# Side-chain replacements in an antibody against a ChrR-like cupin

How does an antibody grip a surface where small, polar, hydrophobic and charged side chains lie together? On the target, a ChrR-like protein with a cupin domain from Actinomycetes, threonine-rich strands ran beside loops carrying aliphatic residues and charges of both signs. A binder had to cover the nonpolar patches while repaying polar groups for the water they lost.

Target sequence: MLTRIARWAPGTTSGAEVIRHEYVEEVYLLEGELTDLTLQRTFRPGDYACRPPGMPHGPYTTGTGCVMLEIRYSAG

Starting antibody Fv, heavy and light variable domains: VH: QVQLQQPGTELVKPGASVKLSCKASGYTFTDSFMHWVKQRPGQGLEWIGHIYAELRLINYNEKFKRMATLTVDKSSSTAYMQLSSLTSEDSAVYYCARTEIRHYHQVDYWGQGTSVTVSS VL: EIQMTQTTSSLSASLGDRVTISCRASQDIYNVLNWYQQKPDGTVKLLIYYASKLQSGVPSRFSGSGSGTDYSLTISNLEQEDIATYFCQQTDDTPWTFGGGTKLEIK

Structure prediction before any mutation:
Amino acid sequence: MLTRIARWAPGTTSGAEVIRHEYVEEVYLLEGELTDLTLQRTFRPGDYACRPPGMPHGPYTTGTGCVMLEIRYSAG
Amino acid sequence: QVQLQQPGTELVKPGASVKLSCKASGYTFTDSFMHWVKQRPGQGLEWIGHIYAELRLINYNEKFKRMATLTVDKSSSTAYMQLSSLTSEDSAVYYCARTEIRHYHQVDYWGQGTSVTVSS
Amino acid sequence: EIQMTQTTSSLSASLGDRVTISCRASQDIYNVLNWYQQKPDGTVKLLIYYASKLQSGVPSRFSGSGSGTDYSLTISNLEQEDIATYFCQQTDDTPWTFGGGTKLEIK
């Protein structure tokens, strides 16, 4: 289980690969913008996403940088 | 020195297909999207779609989905767009343009365009 | 699909003038807007991104402003090389869409 505020610098990417994990991940964007290259959507402050176990998502990129609340826990 | 090289002209008969190329140099091709944009004479610009070169993730404008097919060849850093079942309405200049994934919204370099003429 | 409208299709101005080109979105695009210059030979260059940020290598006489649905490109101190058509584009949501363009002529 994890709850954190994460900050990404301008021009940051999560890498080149699609991400999958076995925990549930909830993300609430607080500042800036973040693009999910699989969904091809740019999230902005106030946007929320929930990633169930095994969901393909990302890779991510941010041009301006961003701040987000991340919550991770096991389903079940 | 980012460059996107496109052939200058293509002459095609109605009902035929054409495969347009866009050869990239001066940057890491797989860290980018290649976009394709149509411009008919005297008209504005229409976004056809884009392809992320590394993962081959494609998004098409629904208007073009039935006639356009986007592909890449990573080893030659070349993007392709095949247009099928061409009519005179498809006569246009077709641009390729790139975005880097780190700057997803900045379509910062454009090719010179390929002029496609569909005529008998 | 988000529609982008440039109501002025052509503009005439004198060298040294300041001109403003308008662009309106059919919904809020959260400043995710580009401006392009297309020269008469067909060459296209990005001028402005995120509504107001100047692309590297673009002269500082170009500036962008606006928010919500209403955006503007301003060109100060017009030069001969500024003869071109100017397009806005939103990249907030696919399909990415362009305005109809504003052709700038210098008298």

Residues are numbered sequentially along each chain, and those marked heavy or light belong to the antibody. Nothing was measured: all structures and effects on binding were predicted by a model.

## Step 1: heavy Ile101Leu, Tyr104Phe and His105Arg

The predicted effect of heavy Ile101Leu, Tyr104Phe and His105Arg on binding was strongly negative. In the starting CDR-H3, Ile101 lay against target Leu37 and made a backbone hydrogen bond to target Thr61. Heavy Tyr104 covered target Thr35 and Leu37, while heavy His105 hydrogen-bonded to target Thr42. The variant had no reliable docked structure, so the damage could not be traced to any one replacement.

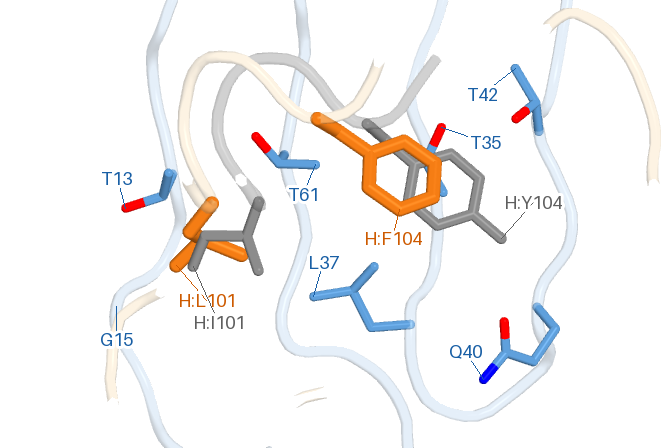
Heavy Ile101Leu and Tyr104Phe near target Thr35, Leu37 and Thr61, with old side chains gray, new ones orange and target residues blue. Here and below, any dashes link polar atoms that lie close in one sampled model; the text follows the consensus of the predictions, so the two can differ.

## Step 2: heavy Leu55Met, light Tyr30Glu and Asp92Trp

Applied to the current lead, still the starting design, heavy Leu55Met with light Tyr30Glu and Asp92Trp was predicted to disfavor binding severely. Heavy Leu55 had touched target Pro59. Light Tyr30 had rested on target Arg44, which formed a salt bridge with light Asp92. Tryptophan cannot preserve that ion pair, a plausible cost, but the model placed this variant too uncertainly to confirm it.

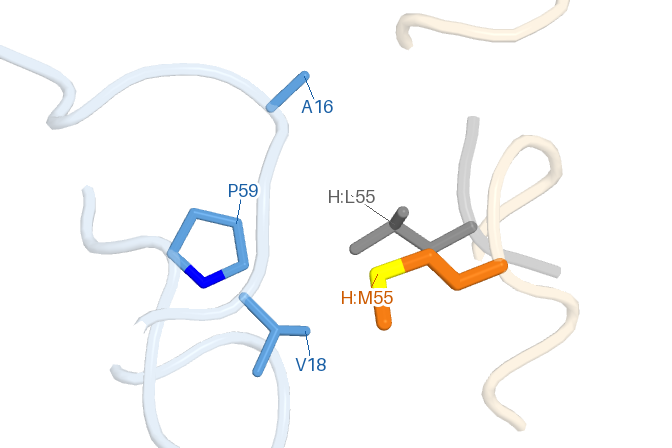
Heavy Leu55Met with target Ala16, Val18 and Pro59.

## Step 3: heavy Asp31Arg

With heavy Asp31Arg, the modelled complex seemed far more loosely bound. This CDR-H1 aspartate had no consistent contact with the target, yet reversing its charge left no trustworthy binding geometry. The contacts did not explain the loss.

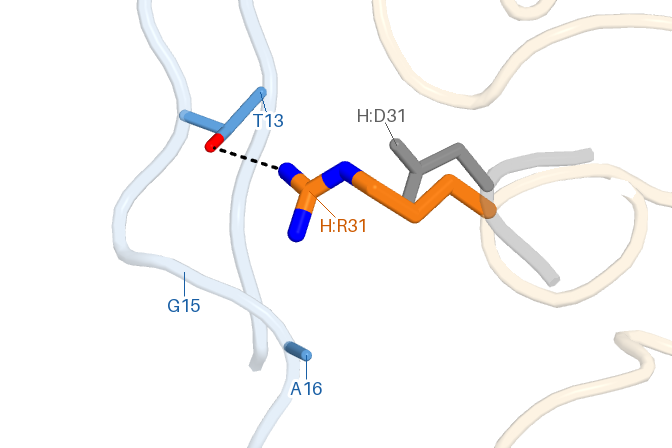
Heavy Asp31Arg with target Thr13, Gly15 and Ala16.

## Step 4: heavy Phe33Leu

For predicted binding to the target, heavy Phe33Leu was beneficial, and the variant became the current lead. The CDR-H1 phenylalanine had pressed against target Leu37, whereas leucine made no steady contact. The gains appeared in CDR-H2, where heavy Leu57 reached target Leu37 and heavy Leu55 reached target Ala16 and Glu17. Removing the bulky ring may have let that neighboring loop settle closer.

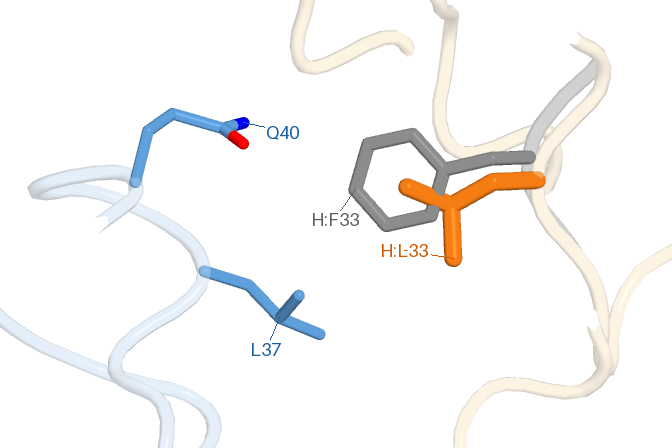
Heavy Phe33Leu with target Leu37 and Gln40.

## Step 5: heavy Tyr52Val and His105Arg, light Gln55Tyr

With heavy Tyr52Val, heavy His105Arg and light Gln55Tyr, computed affinity fell far below that of the current lead. Valine lost the tyrosine's contact with target Leu37, and CDR-H2 rearranged: heavy Leu55 traded target Ala16 and Glu17 for Val18, heavy Leu57 traded target Leu37 for Thr38, and the heavy Ile58 backbone bonded to target Gln40.

Heavy Arg105 kept the hydrogen bond to target Thr42 and added a salt bridge to Glu33, though it approached the like-charged Arg44. Light position 55 had no stable contact in either form. The missing ring was a reasonable suspect, but it was not tested separately.

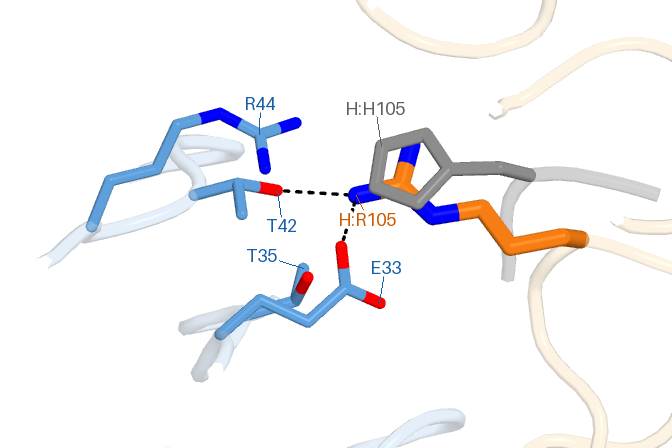
Heavy His105Arg with target Glu33, Thr35, Thr42 and Arg44.

## Step 6: heavy His105Arg

The predicted effect of heavy His105Arg alone was positive, and it was carried forward. Histidine had touched and hydrogen-bonded to target Thr42. Arginine, longer and reliably charged, bonded to both Thr35 and Thr42 and formed a salt bridge with target Glu33. Heavy Asn59 also regained a hydrogen bond to target Gln40.

A guanidinium group suits a carboxylate flanked by hydroxyls, and this apparently outweighed the nearby positive charge of target Arg44. The losses in steps 1 and 5 thus probably came from the accompanying replacements or their context.

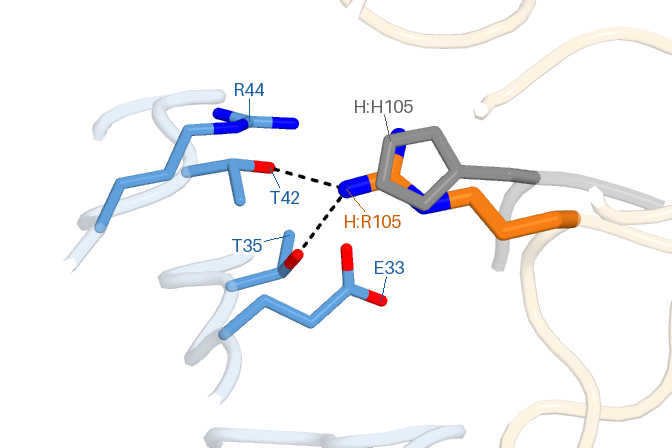
Heavy His105Arg beside target Glu33, Thr35, Thr42 and Arg44.

## Step 7: heavy Arg105Tyr and light Tyr30Leu

Applied to the current lead, heavy Arg105Tyr with light Tyr30Leu strongly disfavored modelled binding, and no dependable pose emerged. Tyrosine could not supply the charge that had paired with target Glu33, while leucine replaced the light-chain ring lying on target Arg44. Losing the salt bridge probably mattered, although the two effects were inseparable.

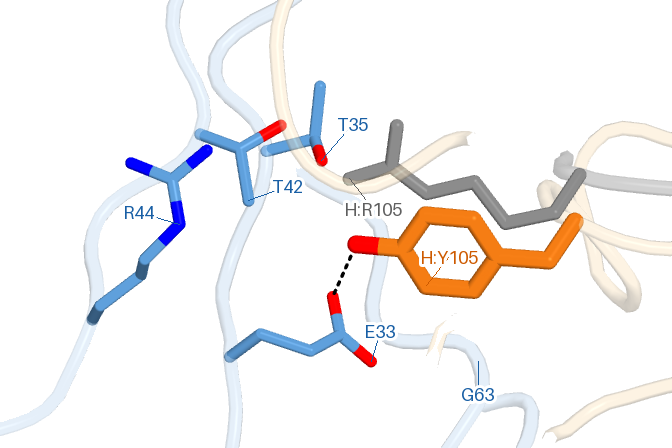
Heavy Arg105Tyr with target Glu33, Thr35, Thr42 and Arg44.

## Step 8: heavy Tyr52His

With heavy Tyr52His, the predicted complex seemed much more loosely bound, and its arrangement became uncertain. Tyrosine had covered target Leu37. Histidine is also aromatic, but smaller and more polar, which suggested that this hydrophobic spot needed more than simply a ring.

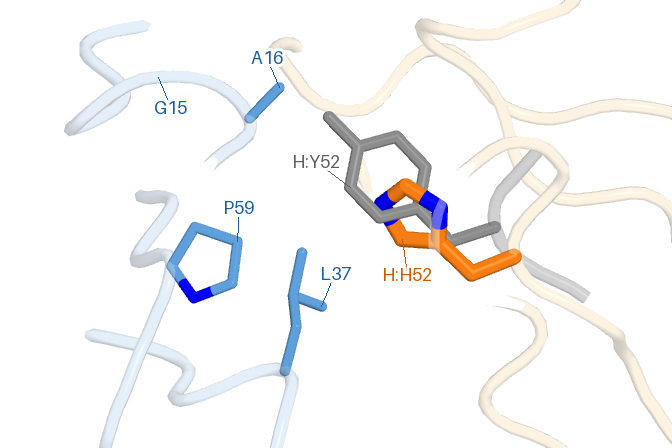
Heavy Tyr52His with target Gly15, Ala16, Leu37 and Pro59.

## Step 9: heavy Asn59Ser

For predicted binding, heavy Asn59Ser was essentially inconsequential, and it was not kept. The shorter serine still touched target Gln40 but lost the asparagine's hydrogen bond to it. That CDR-H2 bond seemed to be worth little, perhaps because water could replace it.

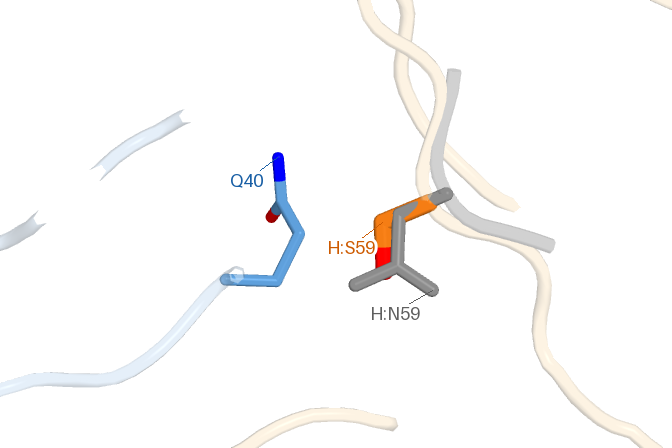
Heavy Asn59Ser with target Gln40.

## Step 10: heavy Asp31Arg and Leu55Met

With heavy Asp31Arg and Leu55Met together, computed affinity increased, giving a new current lead. Heavy Arg31 touched target Ala16, which aspartate had not reached. Flexible heavy Met55 lay along target Glu17 and Val18, giving up leucine's contacts with Ala16 and Pro59. Heavy Tyr52 took over both of those and hydrogen-bonded to the Ala16 backbone, while heavy Arg102 lost contact with target Thr13.

Both replacements had appeared in much poorer variants, Asp31Arg on its own. Their value here may have depended on each other, or on the heavy Leu33 and Arg105 acquired since.

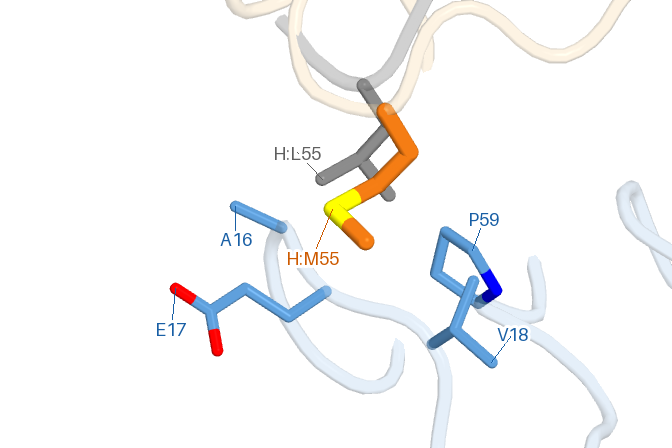
Heavy Leu55Met with target Ala16, Glu17, Val18 and Pro59.

## Step 11: heavy Leu57Ile

The predicted effect of heavy Leu57Ile was about neutral, so leucine stayed. Moving the side-chain branch preserved contact with target Leu37 and exchanged Val18 for Thr38. Either aliphatic shape apparently covered this patch adequately.

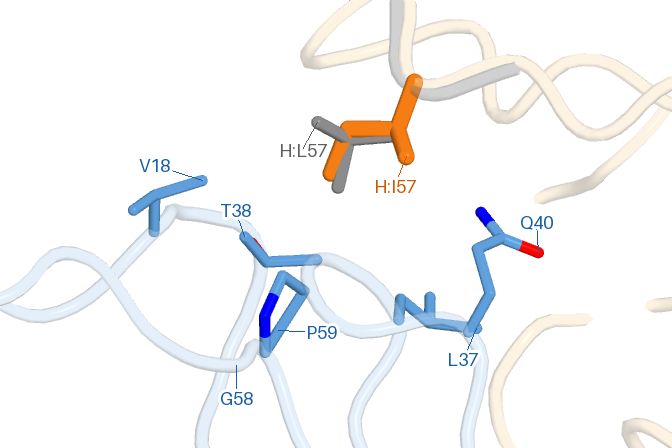
Heavy Leu57Ile with target Val18, Leu37 and Thr38.

## Step 12: heavy Tyr52Leu and light Tyr30Leu

Applied to the current lead, heavy Tyr52Leu with light Tyr30Leu was predicted to disfavor binding heavily, leaving no credible docking. Heavy Tyr52 had spanned target Ala16, Leu37 and Pro59 while bonding to the Ala16 backbone. Leucine offered neither that broad face nor a hydroxyl. Light Leu30, which again replaced the ring on target Arg44, could also have contributed.

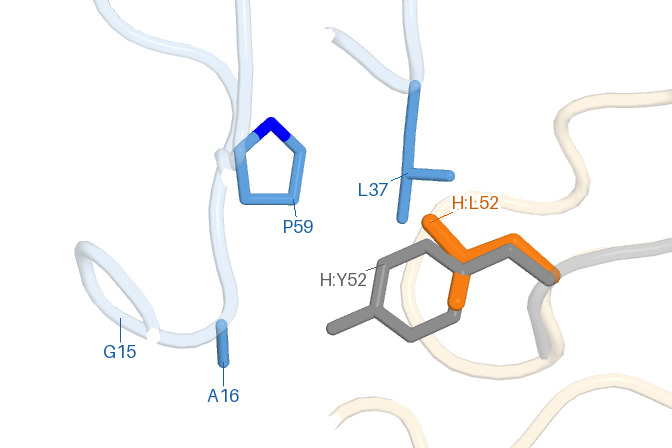
Heavy Tyr52Leu, laid onto the earlier design's pose, with target Ala16, Leu37 and Pro59.

## Step 13: heavy Arg31Met and His50Asn, light Tyr30Asn

With heavy Arg31Met, heavy His50Asn and light Tyr30Asn, the modelled complex seemed more tightly bound, and all three were carried forward. Each preserved its predecessor's contact: heavy Met31 touched target Ala16, heavy Asn50 hydrogen-bonded to target Gln40, and light Asn30 lay against target Arg44. Heavy Tyr104 gained a hydrogen bond to Gln40 as heavy Asn59 lost its own, and heavy Ile101 left target Thr13.

No single replacement could be credited. Still, the result implied that touching Ala16 required no charge and touching Arg44 required no ring.

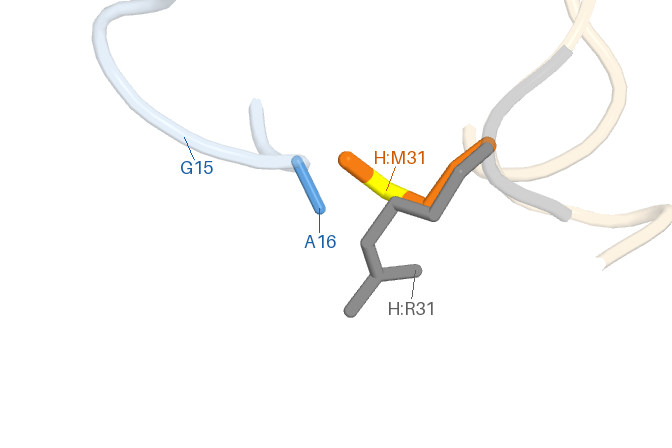
Heavy Arg31Met with target Gly15 and Ala16.

## Step 14: heavy Tyr104Leu

For predicted binding to the target, heavy Tyr104Leu was harmful, and it was dropped. Leucine retained the contacts with target Thr35, Leu37 and Thr61 but could not hydrogen-bond to Gln40. New packing between heavy Arg102 and target Thr13 did not compensate. The tyrosine's hydroxyl, its flat ring, or both probably accounted for the difference.

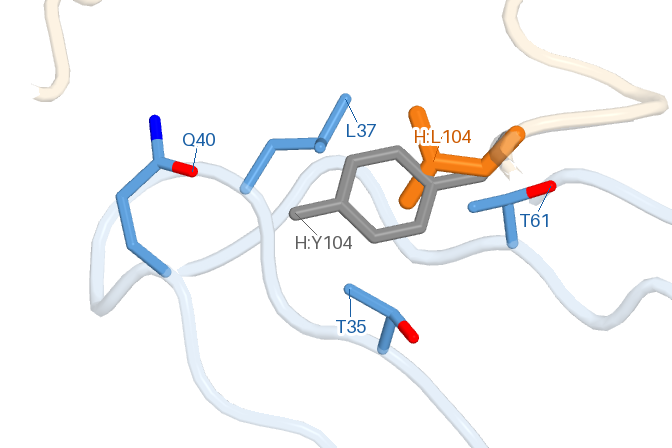
Heavy Tyr104Leu with target Thr35, Leu37, Gln40 and Thr61.

## Step 15: heavy Met31Arg, Leu33Phe and Tyr52Asp

With heavy Met31Arg, Leu33Phe and Tyr52Asp, computed affinity dropped far below the current lead's, and the model could not place the antibody with confidence. Heavy Met31 had touched target Ala16, and heavy Leu33 had only grazed target Leu37 and Gln40. Arginine and phenylalanine had each featured in earlier leads. Aspartate was therefore the likeliest cause, since it put a short, charged group where heavy Tyr52 had covered target Ala16, Leu37 and Pro59.

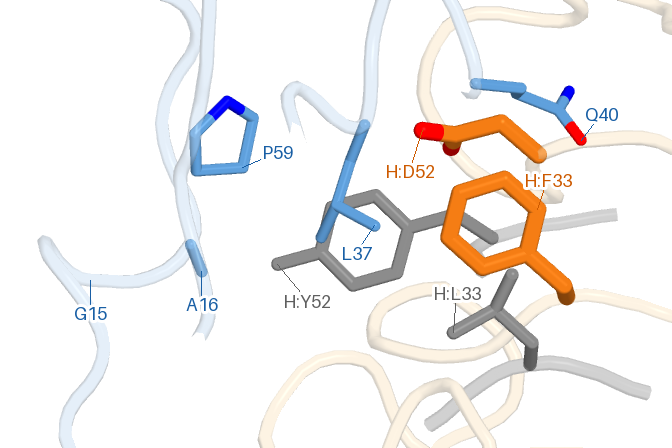
Heavy Tyr52Asp and Leu33Phe with target Ala16, Leu37, Gln40 and Pro59.

## The resulting design

The best design came from step 13. It differed from the start by heavy Asp31Met, Phe33Leu, His50Asn, Leu55Met and His105Arg, and light Tyr30Asn. Its predicted binding was far better than the start's, and its interface was modelled with confidence.

Final sequence: VH: QVQLQQPGTELVKPGASVKLSCKASGYTFTMSLMHWVKQRPGQGLEWIGNIYAEMRLINYNEKFKRMATLTVDKSSSTAYMQLSSLTSEDSAVYYCARTEIRHYRQVDYWGQGTSVTVSS VL: EIQMTQTTSSLSASLGDRVTISCRASQDINNVLNWYQQKPDGTVKLLIYYASKLQSGVPSRFSGSGSGTDYSLTISNLEQEDIATYFCQQTDDTPWTFGGGTKLEIK

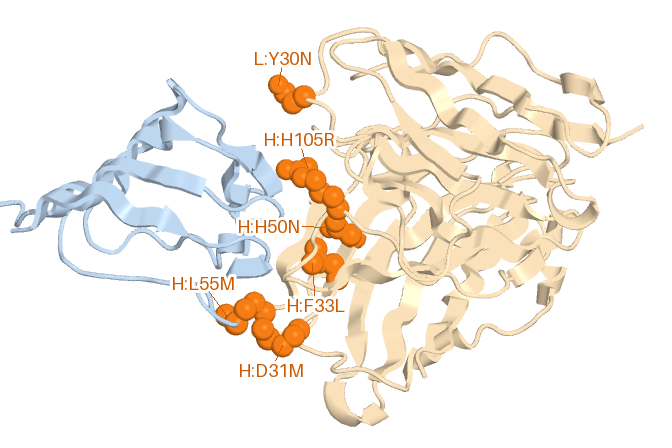
The whole final complex, with the target pale blue, the antibody pale orange and side chains that differ from the start as orange spheres.

## What the predictions favored at this site

The predictions favored hydrophobic cover for target Leu37, Pro59 and the Ala16–Val18 loop. Heavy Tyr52 and Tyr104 supplied broad rings with hydrogen-bonding hydroxyls, supported by heavy Ile101, Met31, Met55 and either leucine or isoleucine at heavy 57. Heavy 33 did better as leucine than as phenylalanine.

On the polar side, they favored arginine at heavy 105, facing target Glu33, Thr35 and Thr42. The best design also paired heavy Asn50 with target Gln40, light Tyr50 with target Glu33 and light Asp92 with target Arg44, and held the target backbone through heavy Ile101 and Arg102, though these were never tested singly. Heavy 59 tolerated serine.

Above all, the predictions argued against replacing heavy Tyr52, since every variant that did so fared far worse, and against trading heavy Tyr104 for leucine. Variants that removed the salt bridge to target Glu33 or Arg44, or carried light Leu30, also fared badly, although always alongside other replacements.